Scientist: The target is a UPF0231 family protein from Oceanospirillaceae, possibly a single domain: MDYRFFYNERQLPCARLSMDHEAFGLWLTDELGADTEQLSRLLQAITSLEQGQQTDFQWQGRDFLLRLTRDDAEVIALVLLQDHSLEELEGEDLEFYDAESFAACGLDDFKELLSEWQEFLLD

The starting binder is a nanobody: EVQLQASGGGFVQPGGSLRLSCAASGYSLSFFNMGWFRQAPGKEREFVSAISYSSDGTTYYADSVKGRFTISRDNSKNTVYLQMNSLRAEDTATYYCAPPAVTSPDVSPSDVNYWGQGTQVTVSS

With each chain numbered sequentially, how does it sit?

Colleague: CDR2 and CDR3 meet the target strand around Asp56 and Gln58, while CDR1's aromatic residues lie against target Leu65 and Leu81. All structures and outcomes here are computed and would need experimental confirmation.

Scientist: In CDR1, Asn33 hydrogen-bonds to target Asp56 and Gln58 and rests against the latter. Would Asn33→Ser make the binder better?

Colleague: Probably, yes, and this candidate becomes the incumbent. Serine keeps those bonds, and binder Thr103 gains backbone pairing with target Thr55 and Asp56. The smaller side chain may let CDR3 settle closer.

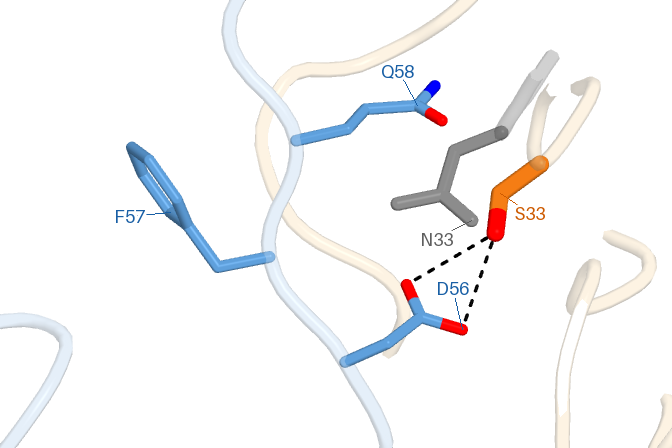
Asn33→Ser beside target Asp56 and Gln58, with the old side chain gray, the new one orange and target residues blue. Throughout, dashed lines are the polar contacts of just the one model drawn; only those that persist from model to model count as bonds in the text.

Scientist: CDR2's Tyr53 touches target Asp56, Arg67 and Thr69, while CDR3's Val107 has no lasting contact. Do Tyr53→Phe and Val107→Ile together improve recognition?

Colleague: Yes, predicted recognition improves, so both carry forward. Phenylalanine keeps the same neighbors, suggesting the hydroxyl is dispensable, and isoleucine stays off the target. The contacts don't explain the gain, and neither change can take the credit alone.

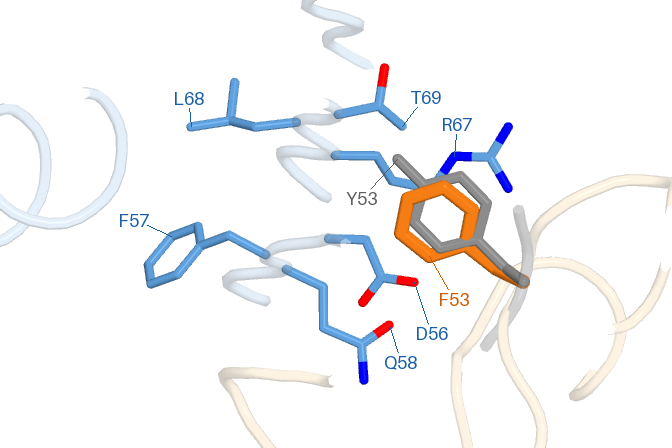
Tyr53→Phe near target Asp56, Arg67 and Thr69.

Scientist: Binder Ser33 bonds to target Asp56 and Gln58. CDR3's Thr103 pairs with the backbone of target Thr55 and Asp56. Is binding worse or better with Ser33→Asn plus Thr103→Pro?

Colleague: Worse, by prediction. Asparagine keeps serine's bonds, but proline touches Asp56 without bonding. Lacking a backbone NH, it probably suits strand pairing poorly, though undoing the earlier change at 33 may also contribute.

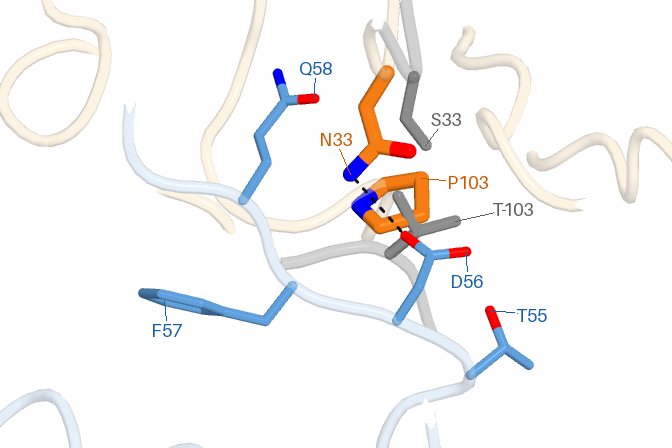
Ser33→Asn and Thr103→Pro beside target Thr55, Asp56 and Gln58.

Scientist: CDR2's Ser52 hydrogen-bonds to target Asp56. Does Ser52→Arg reduce affinity?

Colleague: Yes, predicted affinity falls sharply, and no reliable binding arrangement emerges. Arginine complements aspartate's charge, but is probably too long for the space serine occupies.

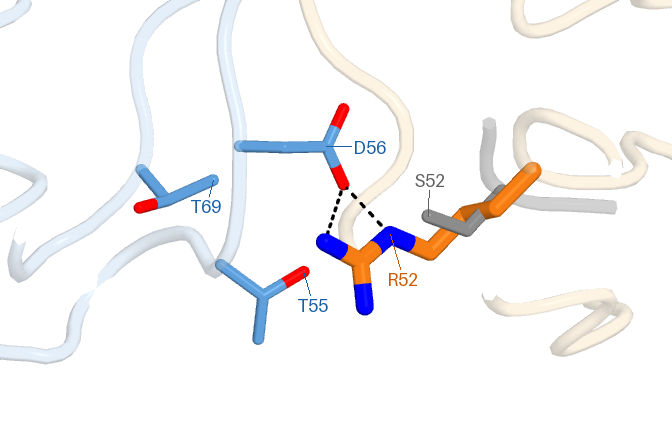
Ser52→Arg near target Thr55, Asp56 and Thr69.

Scientist: CDR3's Ser110 has no consistent target contact. Would you class binding with Ser110→Asp as increased, decreased or unchanged?

Colleague: Essentially unchanged in the prediction, so the incumbent stays. Aspartate also makes no lasting contact, so its charge presumably matters little.

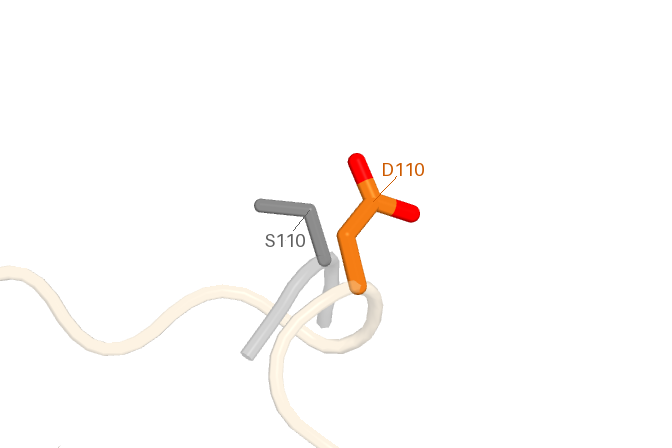
Ser110→Asp, with no target residue close enough to draw.

Scientist: CDR3's Ala101 bonds backbone to backbone with target Gln58. Would Ala101→Gly make the binder better?

Colleague: Probably not; it looks worse. Glycine only grazes target Gln58 and Trp59. Binder Thr103 loses its backbone pairing, and binder Ser33 its bond to target Asp56. Glycine's flexibility may loosen this stretch of the loop.

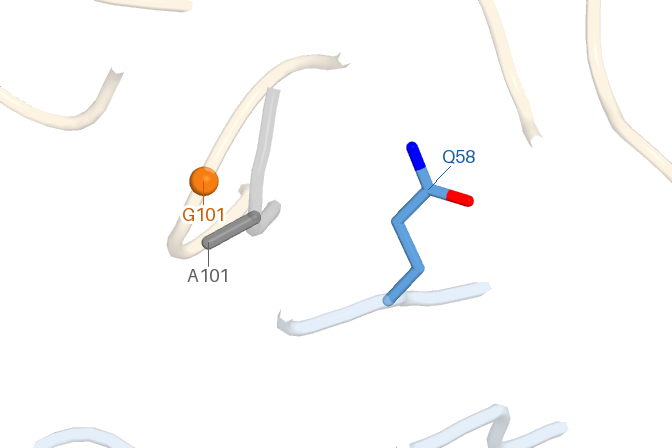
Ala101→Gly beside target Gln58, with the old binder laid onto the new pose.

Scientist: CDR1's Phe32 lies against target Gln60, Leu65 and Leu81. Does Phe32→Gly improve recognition?

Colleague: No, predicted recognition worsens greatly. Glycine just brushes target Gln58 and Leu65, the binder shifts, and its Ser28 and Ser33 lose bonds to target Leu81 and Asp56, respectively. The ring probably anchors CDR1 on the leucines.

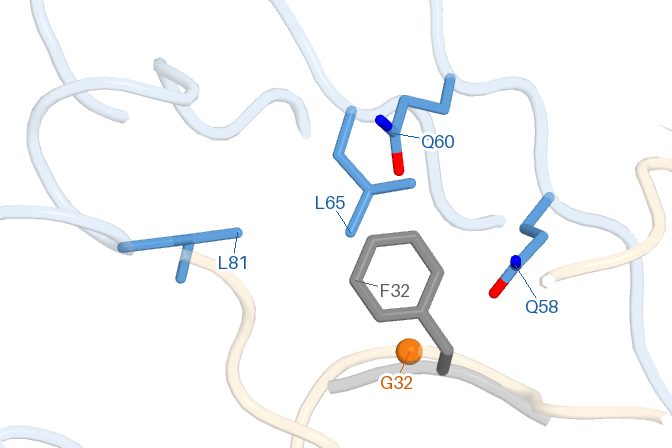
Phe32→Gly near target Gln58, Gln60, Leu65 and Leu81.

Scientist: Binder Phe53 covers target Asp56, Arg67 and Thr69. Is binding worse or better with Phe53→Leu?

Colleague: Much worse, as modelled. Leucine touches Asp56 and Arg67 and adds a backbone-mediated bond to Asp56, but misses Thr69. Hydrophobicity alone seems insufficient; a flat ring may fit better against the arginine.

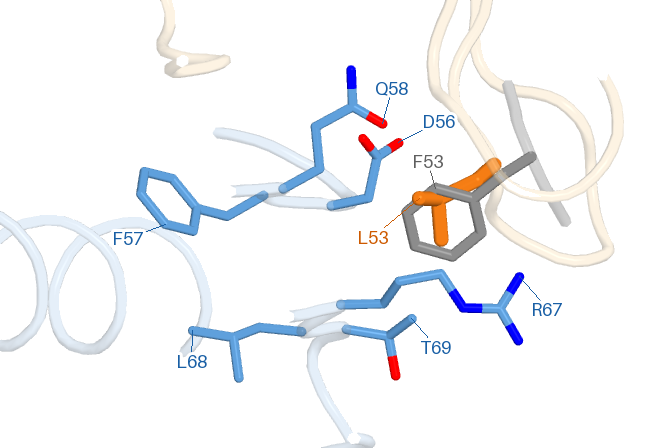
Phe53→Leu near target Asp56, Arg67 and Thr69.

Scientist: CDR1's Phe31 contacts target Ile76, Leu81 and Leu86, with a backbone-mediated bond to target Arg67. Does Phe31→Asn reduce affinity?

Colleague: Yes, it is expected to. The bond survives, but of those hydrophobic neighbors only Leu81 stays in contact. A small polar side chain probably covers this greasy patch poorly.

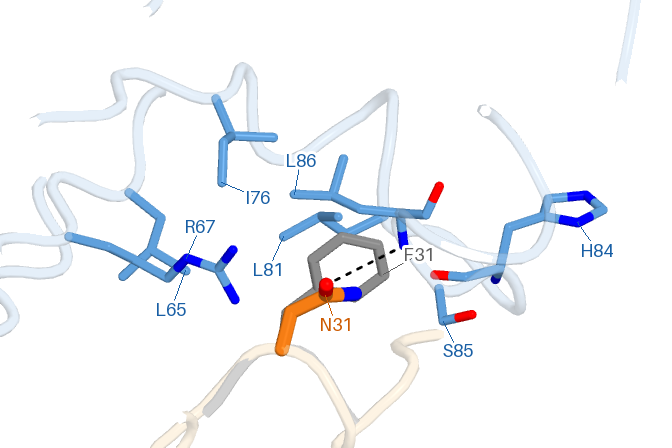
Phe31→Asn near target Arg67, Ile76, Leu81 and Leu86.

Scientist: In the incumbent, CDR1's Tyr27 touches target Leu78, and CDR3's Ala101 pairs with target Gln58. How would you classify binding with Tyr27→Val plus Ala101→Phe?

Colleague: Predicted to be about unchanged, so neither is kept. Valine contacts target Leu81 instead, while phenylalanine preserves the backbone bond and reaches target Trp59. Both positions may be tolerant, or a gain may offset a loss.

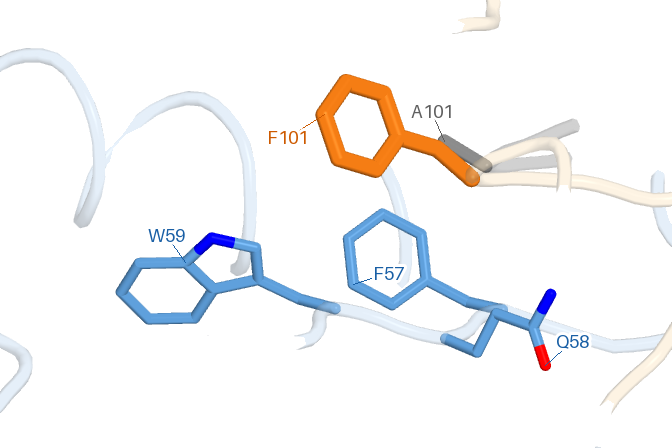
Ala101→Phe beside target Phe57, Gln58 and Trp59.

Scientist: Back to binder Phe53, against target Asp56, Arg67 and Thr69. Would Phe53→Asp make the binder better?

Colleague: Probably not; it looks far worse. Aspartate forms a salt bridge with Arg67 but sits near the negative Asp56. Binder Phe31 loses its bond to Arg67, and binder Thr103 its backbone pairing. Repulsion and the missing ring likely outweigh the bridge.

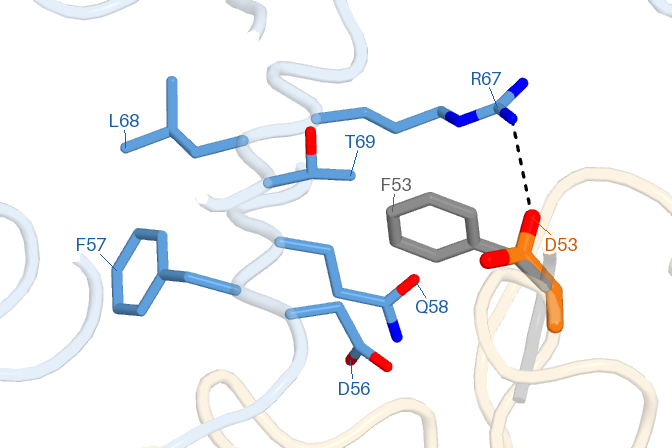
Phe53→Asp near target Asp56, Arg67 and Thr69.

Scientist: Binder Phe31 still meets target Ile76, Leu81 and Leu86. Does Phe31→Asp improve recognition?

Colleague: No, modelled recognition worsens. Aspartate keeps the bond to target Arg67, touches target Ser85 and Leu86, and bonds to the latter's backbone. However, it leaves Ile76 and Leu81, and binder Ser28 and Phe32 lose hold of Leu81 too. As with asparagine, polar contacts seem a poor substitute for hydrophobic cover.

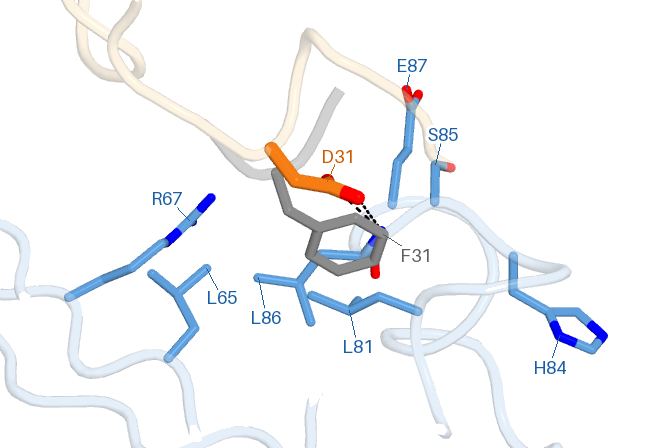
Phe31→Asp near target Arg67, Leu81, Ser85 and Leu86.

Scientist: Is binding worse or better with Phe53→Gly, at the binder position spanning target Asp56, Arg67 and Thr69?

Colleague: Far worse, the prediction says. Glycine makes a backbone bond to Arg67, and binder Phe31 now leans on that arginine, but the ring's contacts are gone. Together with leucine and aspartate, this suggests an aromatic site.

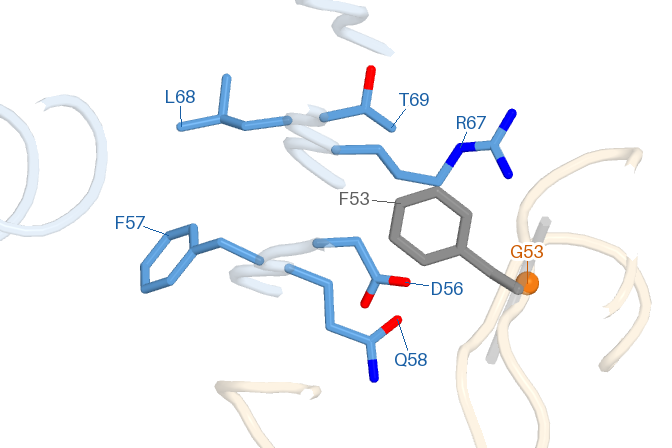
Phe53→Gly near target Asp56, Arg67 and Thr69.

Scientist: CDR3's Val102 rests against target Gln54. Does Val102→Tyr reduce affinity?

Colleague: No, it raises predicted affinity, making this candidate the incumbent. Tyrosine also contacts Gln54, while binder Thr103 loses its backbone-to-backbone bond with target Asp56. The ring may cover the glutamine more broadly, but the contacts alone don't explain the gain.

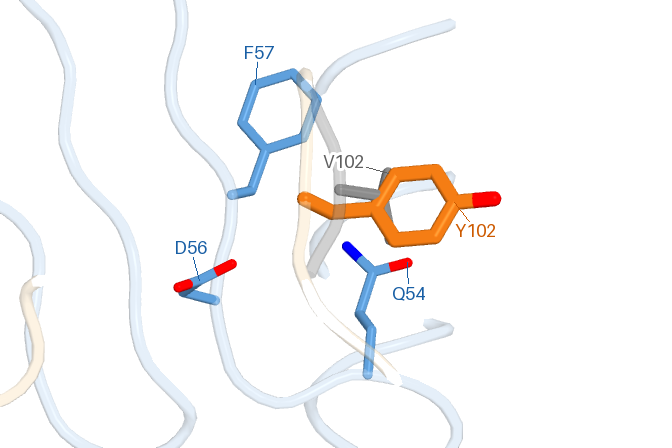
Val102→Tyr near target Gln54, Asp56 and Phe57.

Scientist: CDR3's Ser104 also touches target Gln54. Is binding with Ser104→Ala increased, decreased or unchanged?

Colleague: Decreased, by prediction. Alanine makes only glancing contact with target Gln53 and Gln54. Serine's hydroxyl may suit this polar loop better.

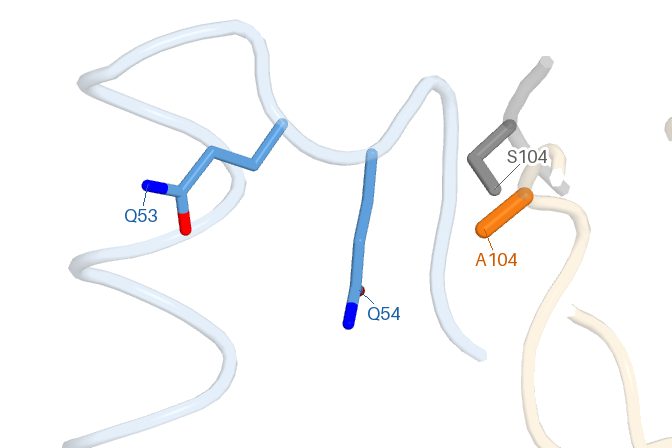
Ser104→Ala near target Gln53 and Gln54.

Scientist: Which design comes out best overall?

Colleague: The one carrying Asn33→Ser, Tyr53→Phe, Val102→Tyr and Val107→Ile. It is predicted to bind far better than the start, with a confidently modelled interface: EVQLQASGGGFVQPGGSLRLSCAASGYSLSFFSMGWFRQAPGKEREFVSAISFSSDGTTYYADSVKGRFTISRDNSKNTVYLQMNSLRAEDTATYYCAPPAYTSPDISPSDVNYWGQGTQVTVSS

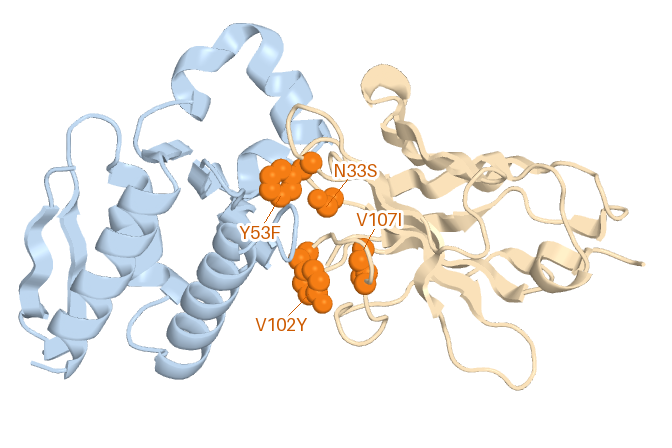
The final complex, with the target pale blue, the binder pale orange and side chains that differ from the start as orange spheres.

Scientist: What does this target want from a binder?

Colleague: The predictions favor large hydrophobic side chains at binder positions 31 and 32, over the patch around target Leu81, and an aromatic ring at 53, across target Asp56, Arg67 and Thr69. They prefer small hydrogen-bonding serines at binder 33 and 52, facing target Asp56. In CDR3, they favor Ala101 and Thr103 pairing with the target's backbone, and Tyr102 and Ser104 beside target Gln54.

They disfavor polar replacements at binder 31, glycine at 32 or 101, nonaromatic residues at 53, arginine at 52, alanine at 104 and possibly proline at 103. A new salt bridge or hydrogen bond doesn't appear to repay the loss of a well-placed ring.